# An antibody Fv against a plasmid stabilization protein

Our target was a plasmid stabilization protein from Pseudomonadaceae. The site centred on the last helix and tail of its sequence, together with neighbouring helices and strands.

Here is the target: MTARAFQVRFSASARTGALDQMHHLAKSVSRREALAKMTSVVDEVASELRKSPLAHPIAAAGAEFGIARYREIAKSGYRAGYLIDEARREAVVLAIFRDGQDIRELLYRHLLIS

And here is the starting antibody Fv: VH: QVQLVQSGAEVKKPGASVKVSCKASGYTSPSSAIQWVRQAPGQGLEWMGYIFPNGRNKKYAQNFQDRVTMTRDTSISTAYMELSRLRSDDTAVYYCARVDKGIDLETTKLYWGQGTTVTVSS VL: DIVMSQSPSSLSASVGDRVTITCKSSQSLFYTKEFKNYLAWYQQKPGKSPKLLIYWASNRESGVPDRFSGSGSGTDFTLTISSLQPEDFATYYCQQYRNSHTFGQGTKLEIK

Computed backbone of the complex, before any changes:
């Protein structure tokens, strides 16, 4: 197999999640500091997933909803949930949330439709 | 190509139960919740509930809560909807639908069963 | 439960017409954390299973013609068919899936 890096894509929900975490953190630090922190987390997540998308654990929350390969990466007090499209060599980040936060509500909402 | 095939038409008496099956074939997505919708003759669509692949996560519409049971057997790719204490106003076509999500969990495709006619009459 | 009200209940139109069908919910379908409206539109022909047209208020399912579009946010939503074709005469339903999923009562679109 080649050593080519995976591409990393952030879904609309992941981008909204990062903004939500920035706003939450801004309650404790300045808005500028919160933005810098979340930018750093996003960049580290993207960098790690490009290199080693399979190195991070499969999370139990995904199995509850039939998402058998849902993985989480932890960085700097935050977690990012993602799935891998091996055929396209792409990691798709679905959510960014605080370490210890329960992601089940967000996964549930994503899977609803008529 | 995903196809959903439902069990055949049923004629029941009031007070009985009916169990409709919905068998899926073809490609499996990361998410494939099964929903149940019914339609009485000449009426609109009525949502009954959904069940997720693990068989534990499910939700029923309020007016069916005490009479409906939804289950899945993933080993044979089949979902079931059982409705008990049937009344004449349960006469309807019952549809299953499979919800497939793209890898972003946002892009959505629905696949429908052909419908199962259940007639409840004395 | 969130009540869904469609208008009109029925509509007569000719091939080539532009039609709009509206759907009103008793509660907001907008979820700010995701910037999404939990609303779908369906088409159903007699004796056939329903067909999804629009999800997330404005996203077309794959294979749905461009003449179908969804718009609106919060409590007020519209399905627009820009130029009716013979195959578009059907009943249309809106459906909310924010909480306990409910359908509107339907709009029957008939040939004039």
């Amino acid at each position: 197999m080649t050593a080519r890096a995976f591409q990393v894509r952030f879904s609309a929900s992941a981008r909204t999640g990062a903004l939500d975490q920035m706003h939450h953190l801004a309650k404790s630090v300045s808005r500028r500091e919160a933005l810098a922190k979340m930018t750093s987390v996003v960049d580290e997540v993207a960098s790690e997933l490009r290199k080693s998308p399979l190195a991070h654990p499969i999370a139990a929350a995904g199995a509850e909803f039939g998402i058998a390969r849902y993985r989480e990466i932890a960085k700097s007090g935050y977690r990012a949930g993602y799935l891998i499209d091996e055929a396209r060599r792409e990691a798709v980040v679905l959510a960014i949330f605080r370490d210890g936060q329960d992601i089940r509500e967000l996964l549930y909402r994503h899977l609803l439709i008529s | 190509q995903v196809q959903l095939v439902q069990s055949g038409a049923e004629v029941k008496k009031p007070g009985a139960s009916v169990k409709v099956s919905c068998k899926a074939s073809g490609y499996t997505s990361p998410s494939s919740a099964i929903q149940w919708v019914r339609q009485a003759p000449g009426q609109g669509l009525e949502w009954m509930g959904y069940i997720f692949p693990n068989g534990r996560n499910k939700k029923y519409a309020q007016n069916f809560q005490d009479r409906v049971t939804m289950t899945r057997d993933t080993s044979i790719s089949t979902a079931y909807m059982e409705l008990s204490r049937l009344r004449s106003d349960d006469t309807a076509v019952y549809y299953c639908a499979r919800v497939d999500k793209g890898i972003d969990l946002e892009t959505t495709k629905l696949y429908w069963g052909q419908g199962t006619t259940v007639t409840v009459s004395s | 439960d969130i009540v869904m009200s469609q208008s009109p209940s029925s509509l007569s139109a000719s091939v080539g017409d532009r039609v709009t069908i509206t759907c009103k919910s008793s509660q907001s379908l907008f979820y700010t954390k995701e910037f999404k409206n939990y609303l779908a539109w369906y088409q159903q022909k007699p004796g056939k299973s329903p067909k999804l047209l629009i999800y997330w208020a404005s996203n077309r399912e794959s294979g749905v013609p461009d003449r179908f579009s969804g718009s609106g946010s919060g409590t007020d939503f519209t399905l627009t068919i820009s130029s009716l074709q013979p195959e578009d005469f059907a009943t249309y339903y809106c459906q909310q899936y924010r909480n306990s999923h409910t359908f509107g009562q339907g709009t029957k679109l008939e040939i004039k």

The prefixes H: and L: mark the binder's heavy and light chains, and residues without a prefix belong to the target. Numbering runs sequentially along each chain. All the structures and binding outcomes came from computation, and none was measured.

## Round 1: H:Y50F/H:F52L/H:T108W/L:Y55F

Under these four mutations, predicted binding was worse than for the starting design, our first running best. H:Y50 had hydrogen-bonded to Y108, H:F52 had rested against F65, Y108 and L111, and H:T108 and L:Y55 had both touched I113. The variant could not be placed reliably. Losing the H:Y50 hydroxyl or crowding I113 may have hurt, but we cannot separate the causes.

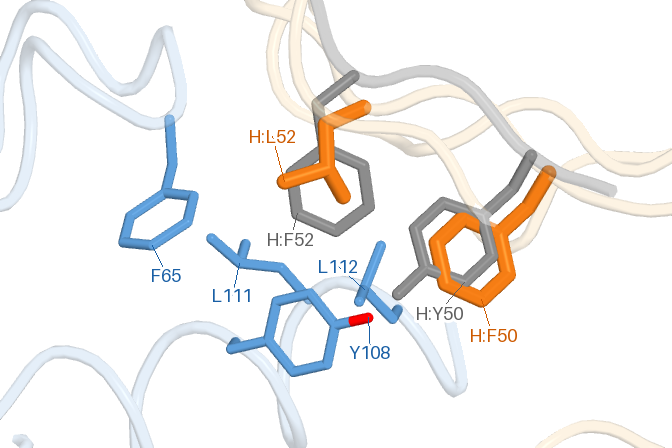
H:F52L and H:Y50F are shown near F65, Y108, L111 and L112, with old side chains gray, new ones orange and target residues blue. In every panel, a dashed line is a polar contact in that particular model; the text follows the consensus of the predictions, so the two can differ.

## Round 2: L:F35N

With L:F35N in place, the binder was predicted to roughly match the running best, which stayed. The phenylalanine had leaned on T16, whereas asparagine made no lasting contact. That suggests the ring contributed little.

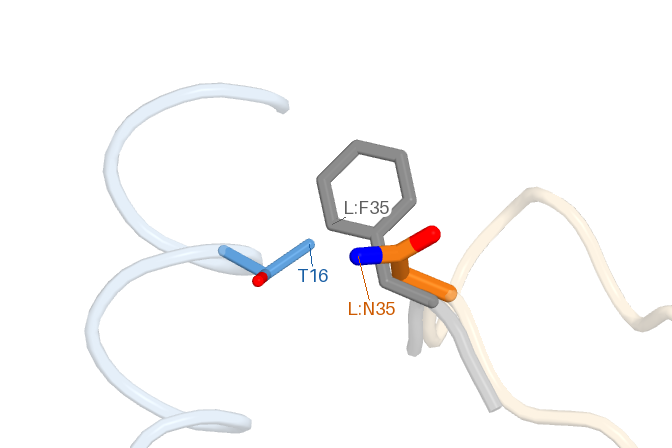
L:F35N is shown beside T16.

## Round 3: H:S31R/H:Q35S/H:Y50G/L:K33E

Between the running best and this variant, the better predicted binder was the running best. H:Q35 had hydrogen-bonded to the backbone of I113 and S114, and H:Y50 had lain against Y108 and L112, while H:S31 and L:K33 only grazed the target. No dependable arrangement emerged. Shortening the two well-engaged side chains is a plausible cause, though neither mutation was tested alone.

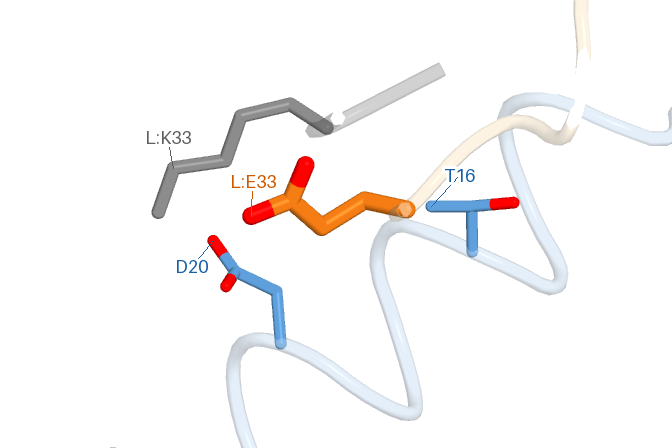
L:K33E is overlaid on the earlier pose, near T16 and D20.

## Round 4: H:S31Y/H:F52Y/L:F35Y/L:Y55V

When these mutations went in, what we saw was looser predicted binding. Tyrosines replaced H:S31 and H:F52, both near F65 and L111, and L:F35 beside T16, while valine replaced the ring against I113. The new contacts were uncertain, so crowding near L111 and poorer cover for I113 remain guesses.

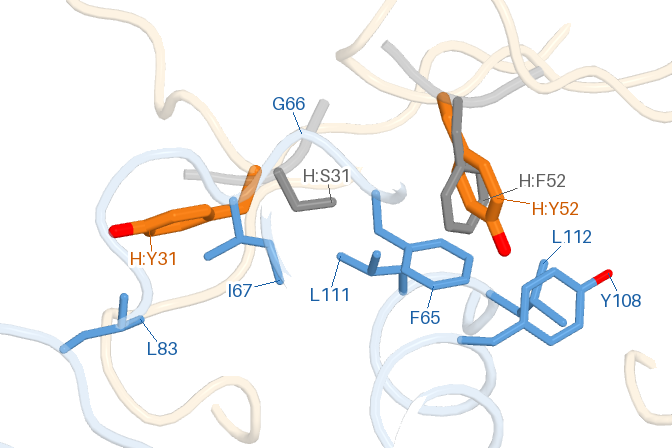
H:F52Y and H:S31Y appear with target residues including F65, G66, Y108 and L111.

## Round 5: H:K101R

Within the binder, H:K101R decreased the predicted affinity. This CDR-H3 lysine had donated hydrogen bonds to the backbone of H110 and L112 and touched L111. Arginine kept the charge, yet gave no trustworthy pose. Perhaps its broad, flat tip fitted poorly where a compact amine had sat.

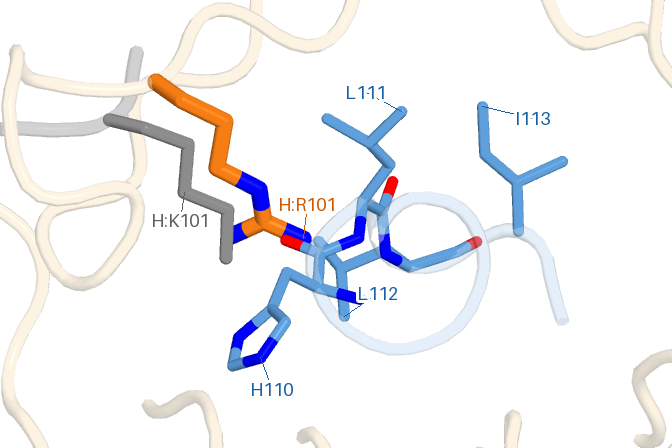
H:K101R is shown with H110, L111, L112 and I113.

## Round 6: H:N57D

Under H:N57D, modelled binding was worse. The CDR-H2 asparagine had hydrogen-bonded to the backbone of E64. Aspartate's contacts could not be established, but a negative charge so near that glutamate would probably be unwelcome.

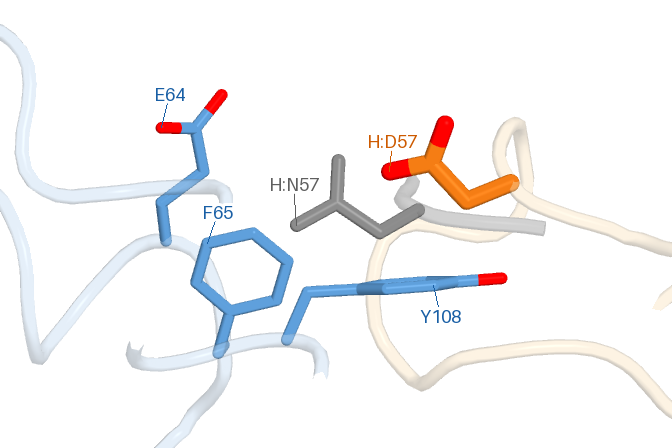
H:N57D appears alongside E64, F65 and Y108.

## Round 7: H:E106R

With H:E106R in place, the binder was predicted to underperform the running best. The CDR-H3 glutamate had hydrogen-bonded to the backbone of S13. A carboxylate can accept a bond from a backbone amide, which arginine's side chain cannot do. That may explain the loss, although the variant's placement was unresolved.

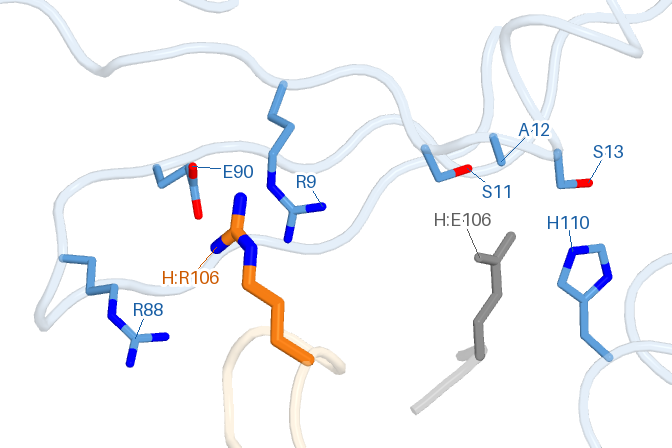
H:E106R is superimposed on the earlier pose, with target residues including R9, S11, A12 and S13.

## Round 8: H:Q35H

Of the running best and the H:Q35H variant, the prediction favored the running best. Glutamine had reached the backbone of I113 and S114 at the tip of the tail. Histidine can form hydrogen bonds too, but its rigid ring may have missed that geometry. We had no reliable structure to check.

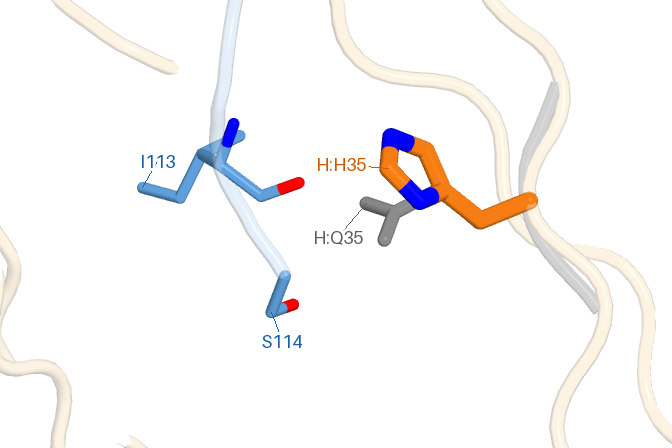
H:Q35H is laid over the earlier pose beside I113 and S114.

## Round 9: H:L105K

When H:L105K was introduced, computed binding loosened. This CDR-H3 leucine had nestled among L83, L94 and L111. Lysine's position was uncertain, but burying a charge among leucines would likely be costly.

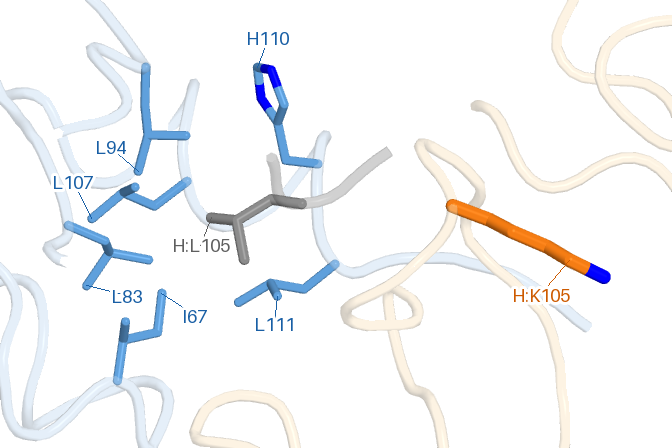
H:L105K is mapped onto the earlier pose, among target residues including L83, L94 and L111.

## Round 10: H:N57I/H:I103F/H:L110D/L:Y97F

Together, these mutations lowered the expected affinity, so the starting design remained the running best. H:N57 had bonded to E64, H:I103 had lain across L83, I84, D85 and V92, H:L110 had brushed the tail, and L:Y97 had met L112 and I113. A bulky ring on the strands or a charge by the tail could have hurt, but without a credible pose or separate tests, we cannot assign blame.

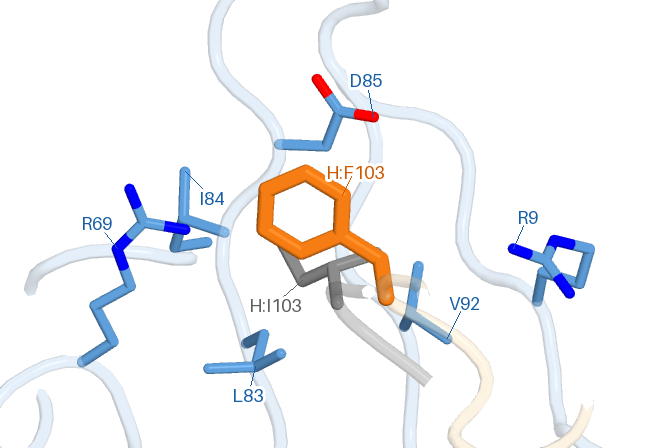
H:I103F is shown with target residues including L83, I84, D85 and V92.

## Round 11: L:E34L

Under L:E34L, predicted binding was better, and the variant became the running best. The CDR-L1 glutamate had hydrogen-bonded to H110, whereas leucine settled against L106, R109 and H110. Nearby, L:Y38 gained a hydrogen bond to the R109 backbone and a contact with L112, although H:Q35 lost its bond to I113. This helix face apparently rewarded nonpolar cover more than the polar link.

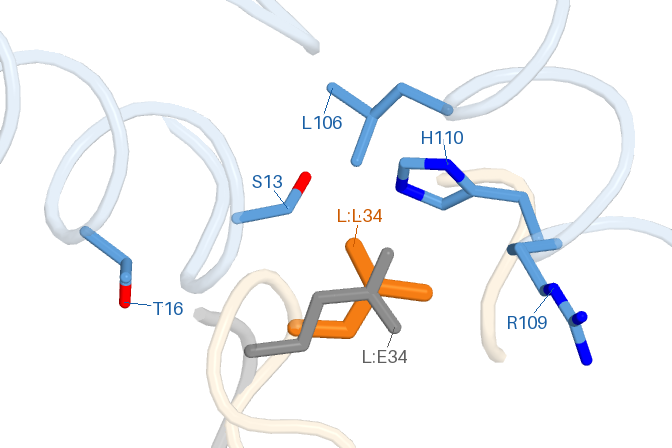
L:E34L appears with S13, T16, L106, R109 and H110.

## Round 12: L:R98Y

With L:R98Y added, the binder was predicted to outbind the running best, and the mutation was carried forward. The CDR-L3 arginine had held its positive charge close to R109. Tyrosine kept the hydrogen bond from its own backbone to R109 and also lay against that residue, plausibly trading repulsion for packing. The gain came despite H:N57 and H:K101 losing their bonds to the backbone of E64 and L112, respectively.

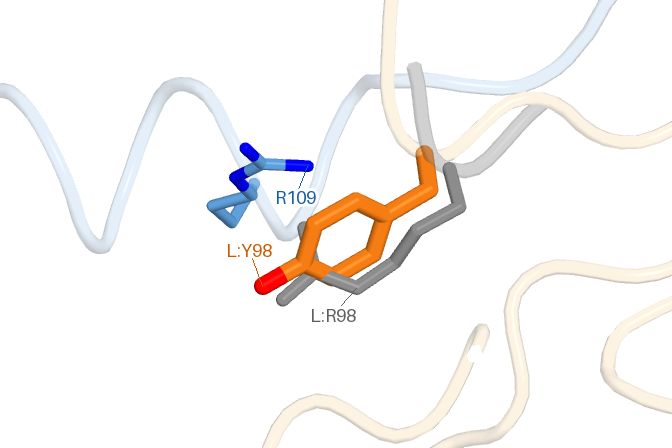
L:R98Y is shown next to R109.

## Round 13: H:P30I/H:N57I/L:T32S/L:A40G

Of the running best and this variant, the better predicted binder was the variant, so all four mutations stayed. Just beforehand, H:N57 had a hydrogen bond to E64 and a contact with F65; isoleucine packed against both. H:I30 skimmed I67 and L83 where proline had skimmed G66, L:S32 still only grazed T16, and L:G40, like the alanine, made no stable contact. Elsewhere, H:P53 gained contact with F65, and L:N99 lost a hydrogen bond to R109.

Better packing around F65 may have helped, but no mutation was isolated. Notice that H:N57I had also been in the losing set of round 10: a group's result need not describe each member.

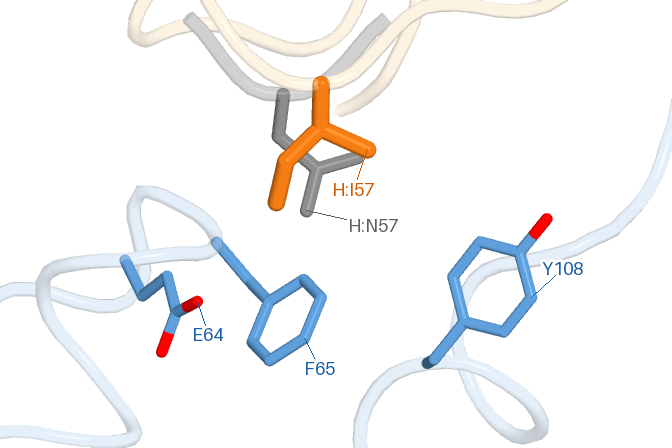
H:N57I is drawn with E64, F65 and Y108.

## Round 14: L:L34K

When L:L34K went in, we saw far looser predicted binding, and leucine was retained. Lysine still touched L106 and H110 and even hydrogen-bonded to H110, but gave up R109. H:K101 regained its bond to L112 and L:Y97 reached S114, while H:Q35, H:P53 and H:I103 lost packing with S114, F65 and I84, respectively. Residues of either charge had now bonded to H110 and trailed leucine, which points to a preference for nonpolar packing here.

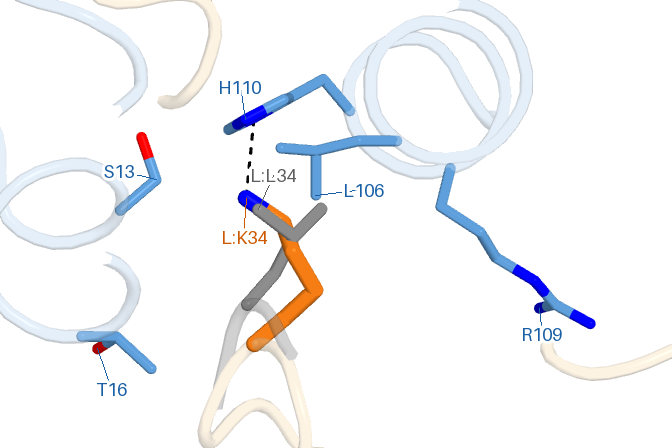
L:L34K is drawn with S13, T16, L106, R109 and H110.

## Round 15: H:I30W/H:N54H/L:Y31D/L:H101I

These mutations sharply decreased the predicted affinity, and the running best stood. H:I30 had lightly touched I67 and L83, H:N54 had bonded to the E64 backbone, L:Y31 had leaned on R109, and L:H101 had met S114. Several parts of the interface were thus altered at once, and with no secure placement, the contacts did not reveal which mattered.

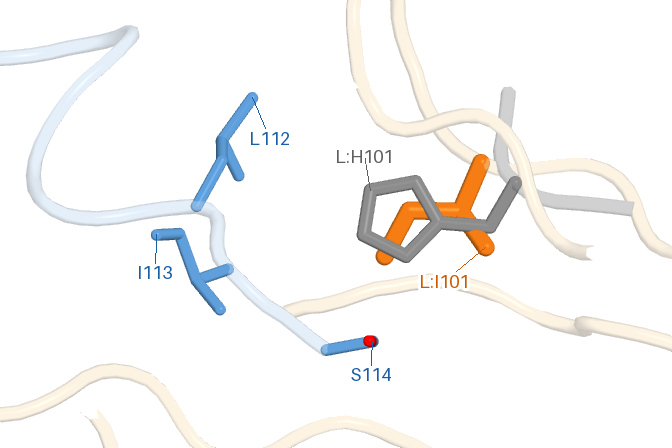
L:H101I is shown near L112, I113 and S114.

## The overall best: H:P30I/H:N57I/L:T32S/L:E34L/L:A40G/L:R98Y

The best design combined the mutations from rounds 11, 12 and 13. It was predicted to bind far better than the start, with moderate confidence in its modelled interface.

Here is its sequence: VH: QVQLVQSGAEVKKPGASVKVSCKASGYTSISSAIQWVRQAPGQGLEWMGYIFPNGRIKKYAQNFQDRVTMTRDTSISTAYMELSRLRSDDTAVYYCARVDKGIDLETTKLYWGQGTTVTVSS VL: DIVMSQSPSSLSASVGDRVTITCKSSQSLFYSKLFKNYLGWYQQKPGKSPKLLIYWASNRESGVPDRFSGSGSGTDFTLTISSLQPEDFATYYCQQYYNSHTFGQGTKLEIK

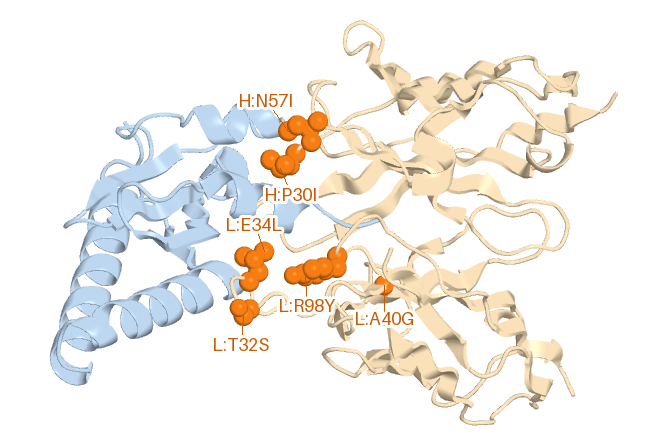
The whole complex is shown with the target pale blue, the binder pale orange and side chains that differ from the start as orange spheres.

So what did this target want? Along its last helix, the predictions favored uncharged packing: leucine at L:34 against L106, R109 and H110, and tyrosine at L:98, joining L:Y31 and L:Y38 around R109. They favored keeping hydrophobic H:L105 by L83 and L94. Aromatic H:Y50 and H:F52 around Y108, H:I57 by F65, H:I103 on the strands, and L:Y55 and L:Y97 by I113 also carried the interface, though these were tested only in groups.

Where the target offered its backbone, the predictions favored particular polar partners: H:Q35 at the tail, H:K101 at H110 and H:E106 at S13. They argued against even similar-looking replacements at H:35 and H:101, a charge at L:34, an acid at H:57, and a positive charge at L:98, H:105 or H:106.